Design review of a minibinder against the HicA toxin

The starting design is a 91-residue helical minibinder that lays its first and third helices against the HicA toxin of a Chitinophagaceae toxin-antitoxin system.

Target sequence: MAALQAQKTMRNLLSKGFVKAGGDHQYLEFWHNGKYVLQTFCSHNDQDINDYLIAKMKKQCHLGKDDFLDLANCPLSEEGYVKKLVDKGTLTSKDLLAATNIN

Starting design: DNFWFKLMDKVYDASQKEFEKMAPNIIKLLDKQYEKFLKAVKRSKDEEKVREEFRTNLLRLEEMVEQVEDDYPSEASKKVLDKIRELKRKN

Binder helix 1 covers the target's stretch from Ala21 to Tyr27 and reaches its Phe41. Helix 3 crosses the target strands bearing Glu29, Tyr36 and Gln39, then presents acidic side chains to target Lys56 and Lys59 on a neighboring helix. All structures and effects on binding described here come from computation rather than experiment. Each mutant is built on and compared with the reference, meaning the best design so far. Residues belong to the binder unless marked as the target's.

1. Met8Ala + Glu52Leu alters a helix 1 methionine resting on target Tyr27 and a helix 3 glutamate that grazes target Lys35 and Tyr36. Predicted affinity decreases. The mutant cannot be placed reliably, so its contacts are unknown. Lost cover over the Tyr27 ring of the target, or lost negative charge near its lysine, could be responsible.

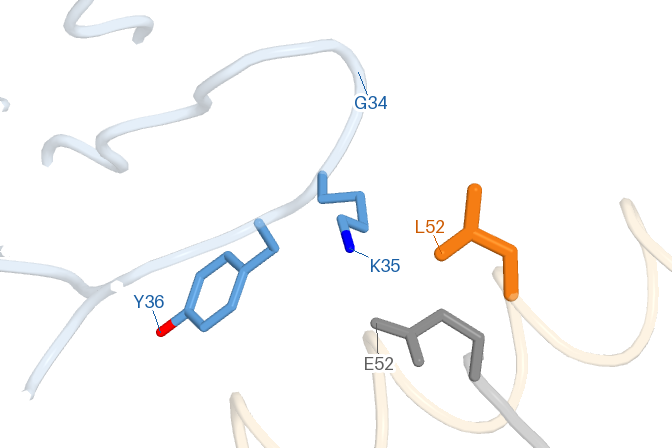
Glu52Leu beside target Lys35 and Tyr36, with the old side chain gray, the new one orange and target residues blue. The close-ups each come from a single predicted structure, whose polar contacts are dashed; only those that persist from model to model count as bonds in the text.

2. Asp9Lys + Met64Leu edits both contact helices. Asp9 hydrogen-bonds to target Tyr27 and the backbone of target Asp24, close to that residue's like charge, while Met64 lies against target Tyr27 and Phe41. The result is a large predicted loss, with no dependable binding mode. Lysine removes the apparent charge conflict, but may sacrifice hydrogen bonds that matter more.

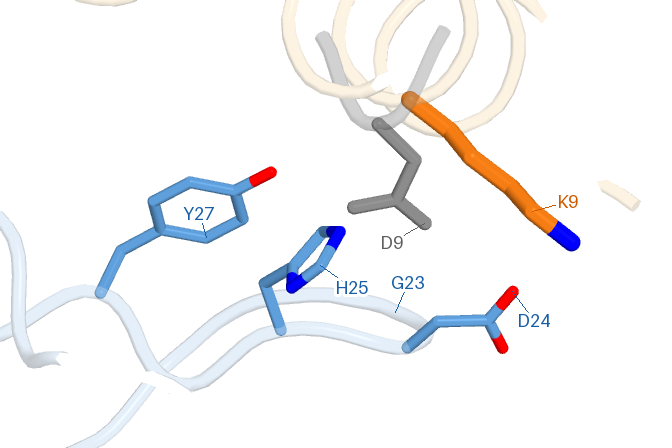
Asp9Lys, laid onto the reference pose, near target Asp24, His25 and Tyr27.

3. Tyr12Glu + Asp71Asn replaces a helix 1 ring that contacts target His25 and Phe41, and a helix 3 aspartate that bonds to target Tyr52 and Lys56. The pair is expected to reduce affinity sharply, and the modelled complex is uncertain. Giving up an aromatic surface and a salt bridge together is a plausible cause.

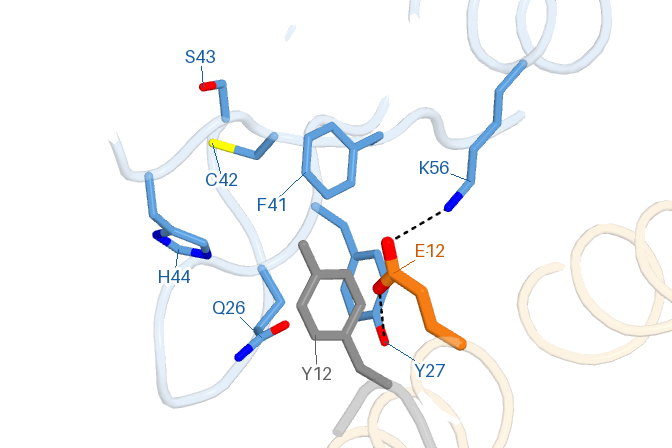
Tyr12Glu among target residues including Tyr27, Phe41 and His44.

4. Thr56Ala + Met64Ala trims two helix 3 side chains, the first touching target Trp31 and Tyr36, the second target Tyr27 and Phe41. The change is predicted to be neutral, and the reference stands. Ala56 retains target Tyr36, while Ala64 has no consistent partner. Met8 and Tyr12 now reach target Gln39, and Glu63 loses its hydrogen bond to target Tyr36, so gains and losses may roughly cancel.

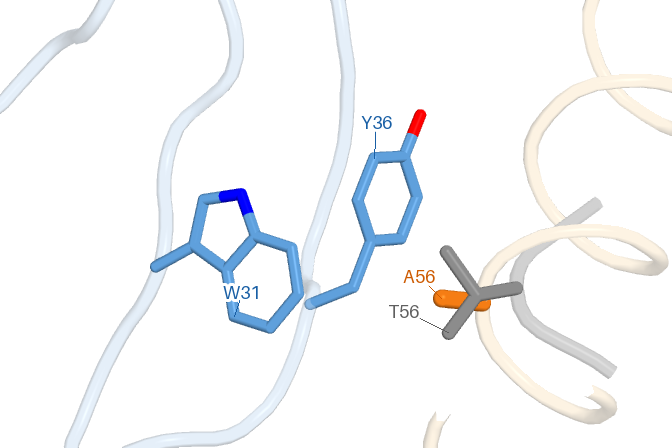
Thr56Ala next to target Trp31 and Tyr36.

5. Glu63Pro + Gln67Glu changes adjacent turns of helix 3. Glu63 lies along target Leu38 and hydrogen-bonds to the target's Tyr36 and Gln39 backbone; Gln67 touches target Phe41 and bonds to target Gln60. Predicted affinity increases, making this the new reference. Pro63 merely brushes target Gln39, as Glu67 does target Lys56 and Gln60, while Asp9 gains a bond to the target's His25 backbone. These contacts hardly explain the gain, though an acid near the target's lysines may help.

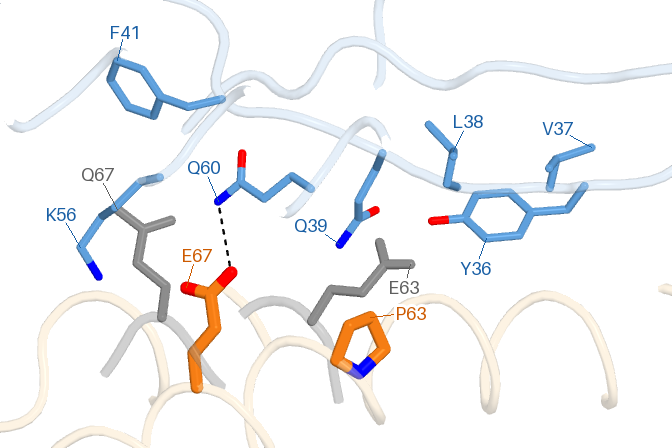
Glu63Pro + Gln67Glu facing target Leu38, Gln39, Lys56 and Gln60.

6. Tyr12Leu + Leu59Arg + Met64Leu + Glu67Phe alters residues that meet, respectively, the target's His25 and Phe41, its Tyr36, its Tyr27 and, lightly, its Lys56 and Gln60. This mutant underperforms badly in silico and has no trustworthy placement. Removing the ring at 12 or charging the nonpolar contact at 59 could each be costly, but the effects cannot be separated.

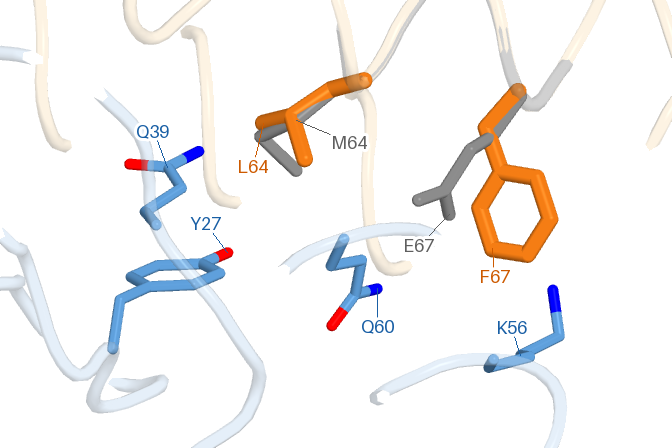
Met64Leu + Glu67Phe, overlaid on the reference pose, with target Tyr27, Gln39, Lys56 and Gln60.

7. Glu52Arg + Leu59Gly reverses a charge at the fringe of target Lys35 and removes the side chain leaning on target Tyr36. Predicted affinity falls steeply, and no clear docking emerges. Glycine probably costs both packing and helix stability, and arginine may repel the lysine.

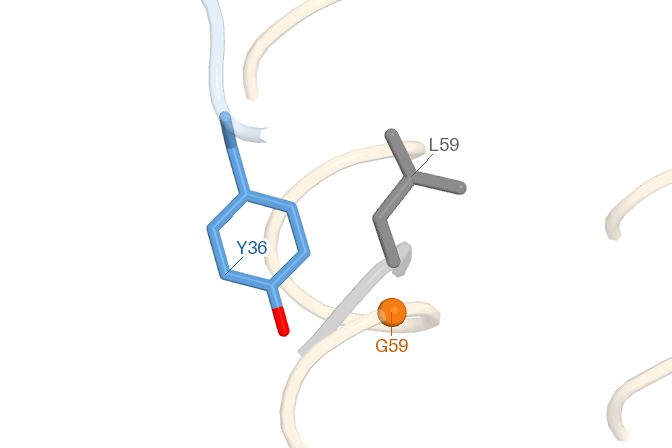
Leu59Gly opposite target Tyr36.

8. Phe5Tyr + Met8Ala adds a hydroxyl to the helix 1 ring lying over target Ala21 and Gly22, and shortens the side chain against target Tyr27. The combination is predicted to be deleterious. Tyr5 keeps the ring's contacts and adds a hydrogen bond to target Glu29, but Ala8 scarcely reaches target Tyr27, and Asp9 loses contacts with target Asp24 and His25. Thinner packing at 8 may outweigh the new bond, consistent with mutant 1.

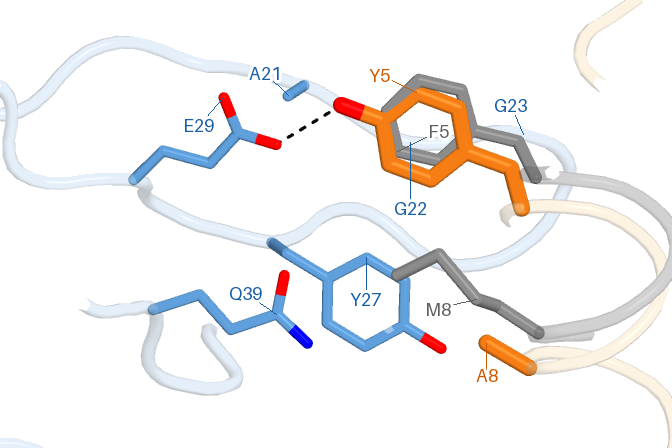
Phe5Tyr + Met8Ala with target Ala21, Gly22, Tyr27 and Glu29.

9. Glu52Lys + Leu59Val + Arg60Trp + Glu67Gln runs along helix 3. Arg60 forms a salt bridge with target Glu29, bonds through its backbone to target Gln39 and shares target Tyr36 with Leu59; both glutamates sit loosely beside target lysines. A large predicted loss follows, without a credible bound structure. Tryptophan cannot replace the salt bridge, which is one likely contributor.

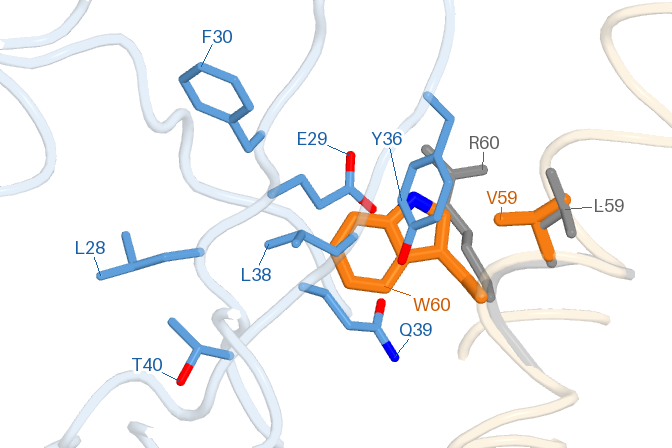
Leu59Val + Arg60Trp, superimposed on the reference pose, near target Glu29, Tyr36 and Gln39.

10. Phe5Trp + Asp9Ala + Leu59Ile + Asp71Ala enlarges the ring over target Ala21 and Gly22 and reshapes the contact with target Tyr36. It also replaces the aspartates that engage the target's Asp24 and His25 backbone and its Lys56. The set is expected to reduce affinity greatly. The complex is too uncertain to show whether lost polar bonds or altered shape matters more.

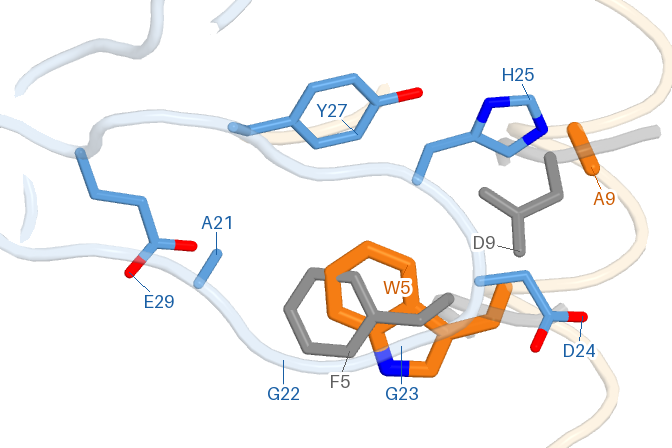
Phe5Trp + Asp9Ala along target Ala21 to His25 and Tyr27.

11. Phe5Ser + Asp13Thr edits the helix 1 ring covering target Ala21 and Gly22 and an aspartate that hydrogen-bonds to target His25. It is predicted to be strongly deleterious, leaving the binding mode unresolved. Those small target residues probably offer a flat surface that a ring can cover and serine cannot, though the edit at 13 may contribute too.

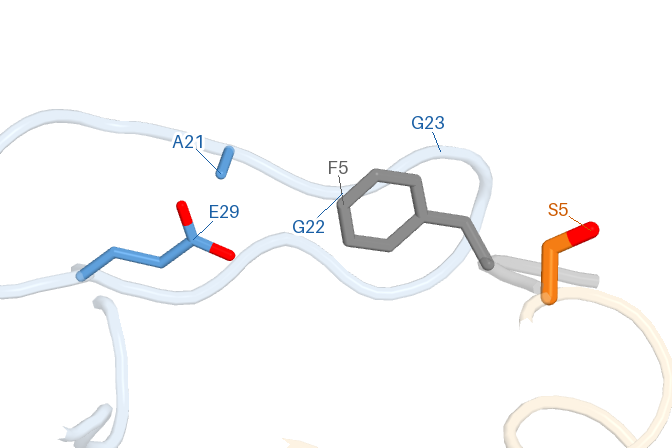
Phe5Ser by target Ala21, Gly22, Gly23 and Glu29.

12. Glu52Gln + Met64Phe neutralizes the acid skimming target Lys35 and puts a ring where methionine meets target Tyr27. The mutant underperforms in silico. Phe64 contacts both Tyr27 and Phe41 of the target, while Gln52 makes no lasting contact. Added aromatic contact is evidently not enough; bulk at 64 or lost charge at 52 may be the cost.

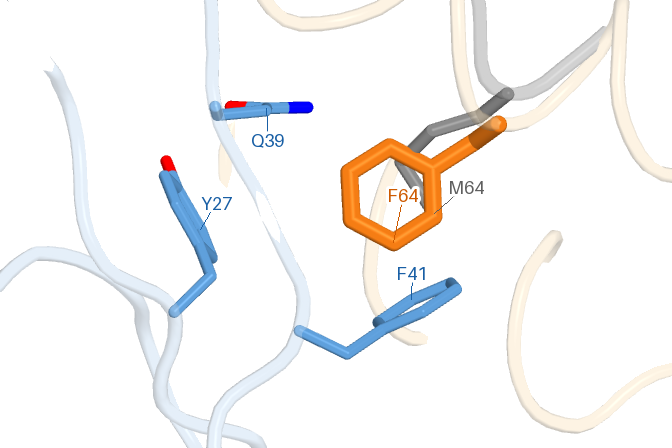
Met64Phe with target Tyr27, Gln39 and Phe41.

13. Met8Leu + Tyr12Phe + Leu59Ile + Arg60Tyr makes conservative swaps against the target's Tyr27, its His25 and Phe41, and its Tyr36, and replaces the arginine paired with target Glu29. Predicted affinity decreases markedly, and no reliable complex forms in the model. As in mutant 9, suspicion falls on the missing salt bridge, although that edit is not isolated.

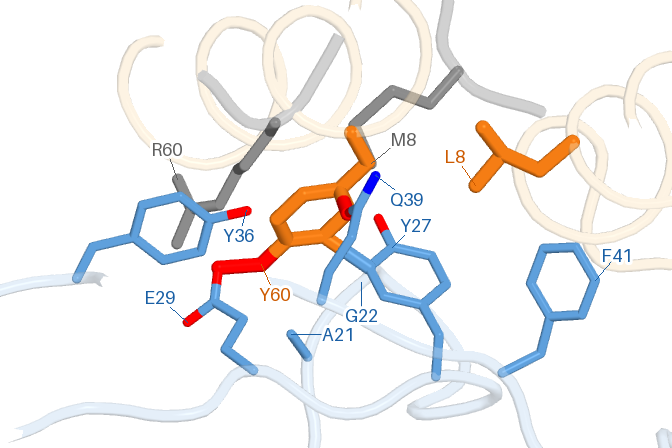
Met8Leu + Arg60Tyr near target Tyr27, Glu29, Tyr36 and Gln39.

14. Phe5Tyr + Met8Leu + Lys28Arg + Pro63Gln changes the ring on target Ala21 and Gly22, the methionine on target Tyr27, a helix 2 lysine outside the interface and the proline just reaching target Gln39. This is a predicted gain, and all four edits carry forward. Tyr5 hydrogen-bonds to target Glu29 and adds contact with target Tyr27, which Leu8 touches lightly. Gln63 lies along target Leu38 and bonds to the backbone of target Gln39 and Gln60, while Arg28 stays uninvolved. The new hydrogen bonds plausibly help, as may restoring a helix-friendly residue in place of proline.

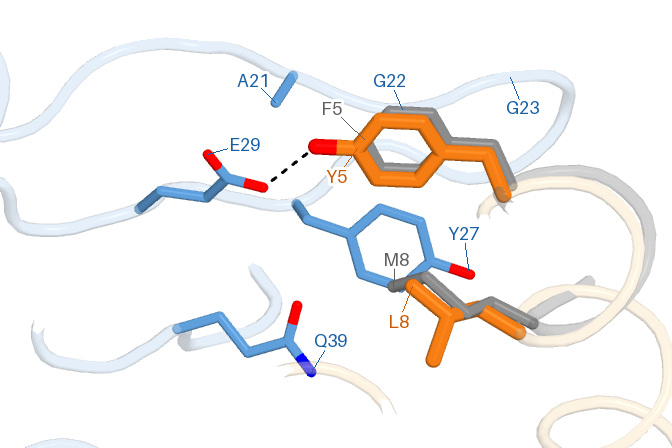
Phe5Tyr + Met8Leu with target Ala21, Gly22, Tyr27 and Glu29.

15. Gln63Glu + Glu67Gln exchanges the amide bonded to the target's backbone and the acid now bonded to target Gln60, restoring the starting pair. The swap is expected to reduce affinity. Glu63 trades the backbone bonds for one to target Tyr36, and Gln67 keeps target Gln60 while touching target Phe41 and Lys56. Placement of the charge seems to matter: an amide at 63 can donate to backbone carbonyls, and an acid at 67 lies near a target lysine.

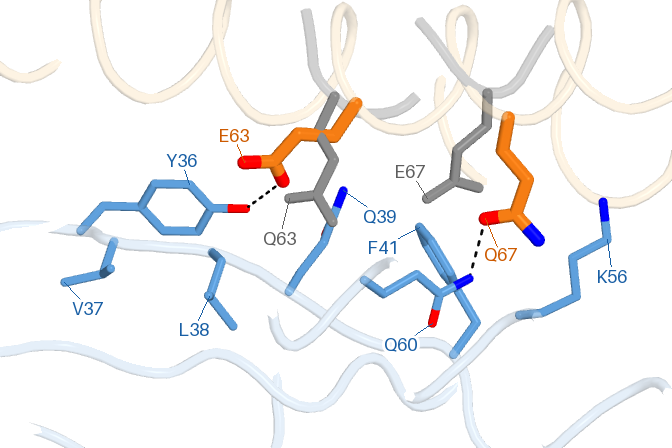
Gln63Glu + Glu67Gln facing target Tyr36, Gln39, Lys56 and Gln60.

16. Leu8Met + Glu52Leu + Arg60Met + Glu67Asp alters a light contact with target Tyr27 and Gln39, along with the charged partners of target Lys35, Glu29 and Gln60. The predicted loss is large, and the binder's position is undetermined. Methionine resembles the nonpolar stem of arginine but lacks its charge, again suggesting that target Glu29 needs a positive partner.

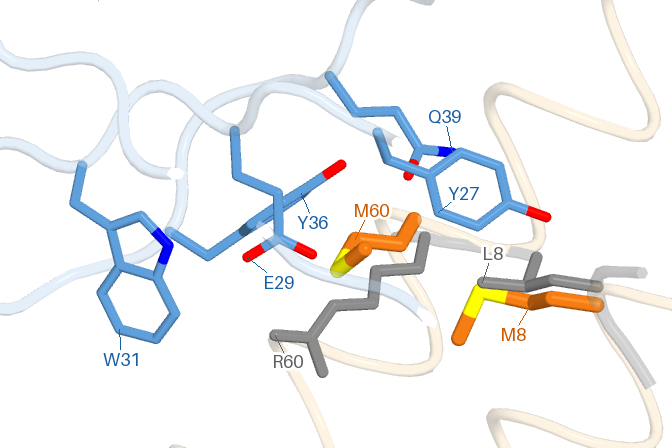
Leu8Met + Arg60Met, laid onto the reference pose, with target Tyr27, Glu29 and Tyr36.

17. Thr56Ala + Met64Ala repeats the edits of mutant 4 on the current reference, where Thr56 touches target Trp31 and Tyr36 and Met64 touches target Tyr27. The pair is expected to enhance affinity greatly, and the mutant becomes the reference. Ala56 keeps target Tyr36, and Ala64 grazes target Gln39. On helix 1, Leu8 settles against target Tyr27, Tyr12 bonds to target Gln39, and Asp9 leaves the like-charged target Asp24 to bond with target Gln26. Smaller side chains may let the binder seat better, with a benefit that apparently depends on the edits adopted since mutant 4.

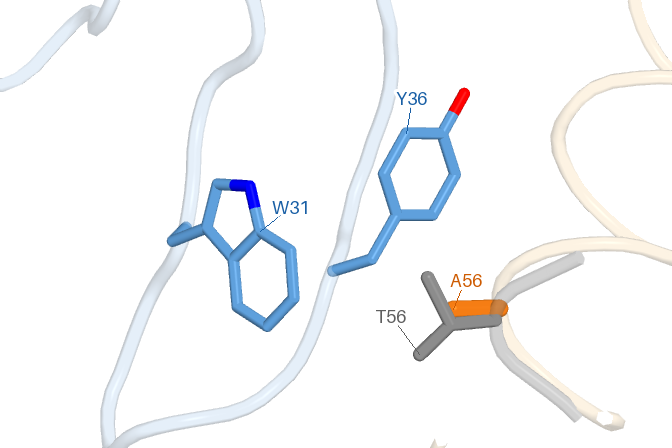
Thr56Ala beside target Trp31 and Tyr36.

18. Asp9Gln + Glu52Asp changes the aspartate hydrogen-bonded to target Gln26 and Tyr27 and shortens the acid resting against target Lys35. Predicted affinity is essentially unchanged, so neither edit is kept. Gln9 bonds to the same residues, though the backbone bond is lost, and Asp52 forms a salt bridge with target Lys35. Both replacements appear to preserve the relevant chemistry, unless opposing effects cancel.

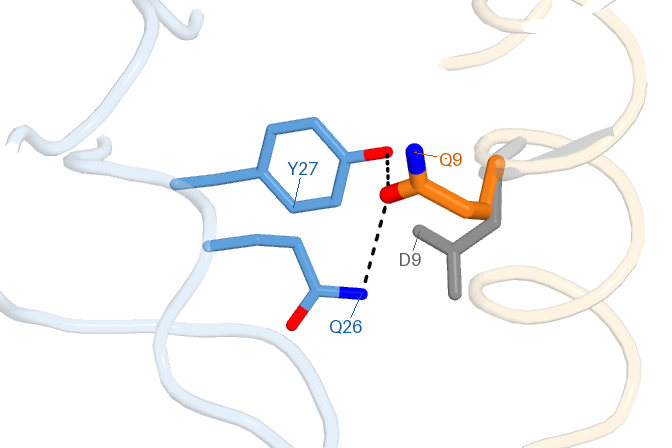
Asp9Gln with target Gln26 and Tyr27.

The best design overall is mutant 17, which far outperforms the start in silico and has a confidently modelled interface. Relative to the start it carries Phe5Tyr + Met8Leu + Lys28Arg + Thr56Ala + Glu63Gln + Met64Ala + Gln67Glu.

Final design: DNFWYKLLDKVYDASQKEFEKMAPNIIRLLDKQYEKFLKAVKRSKDEEKVREEFRANLLRLEQAVEEVEDDYPSEASKKVLDKIRELKRKN

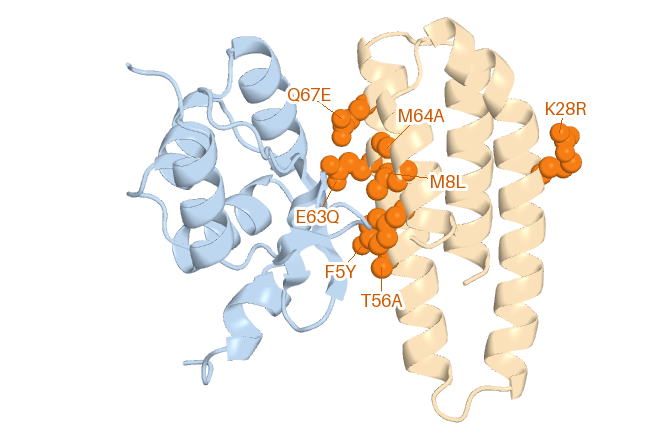
The final complex, with the target pale blue, the binder pale orange and side chains that differ from the start as orange spheres.

On helix 1, the predictions favor rings that can also hydrogen-bond: Tyr5 covers target Ala21 and Gly22 while reaching target Glu29, and Tyr12 meets target Tyr27 and Phe41 while reaching target Gln39. Between them, they favor a nonpolar side chain larger than alanine at 8 and a hydrogen-bonding aspartate or glutamine at 9.

On helix 3, they favor Arg60 paired with target Glu29, Leu59 against target Tyr36, an amide at 63 for the target's Gln39 backbone, and an acid at 67 beside target Gln60. Acids at 52, 70 and 71 face target Lys35, Lys59 and Lys56, although position 70 is untested. Alanines at 56 and 64 are favored as a pair once the other edits are present.

The predictions disfavor mutants that remove the ring at 5 or 12, replace Leu59 or Arg60, drop the acid at 52 or 71, or put leucine or phenylalanine at 64. Every mutant combines edits, so these warnings about single positions remain inferences, and a pair that looks neutral in one background can be worth testing again in another.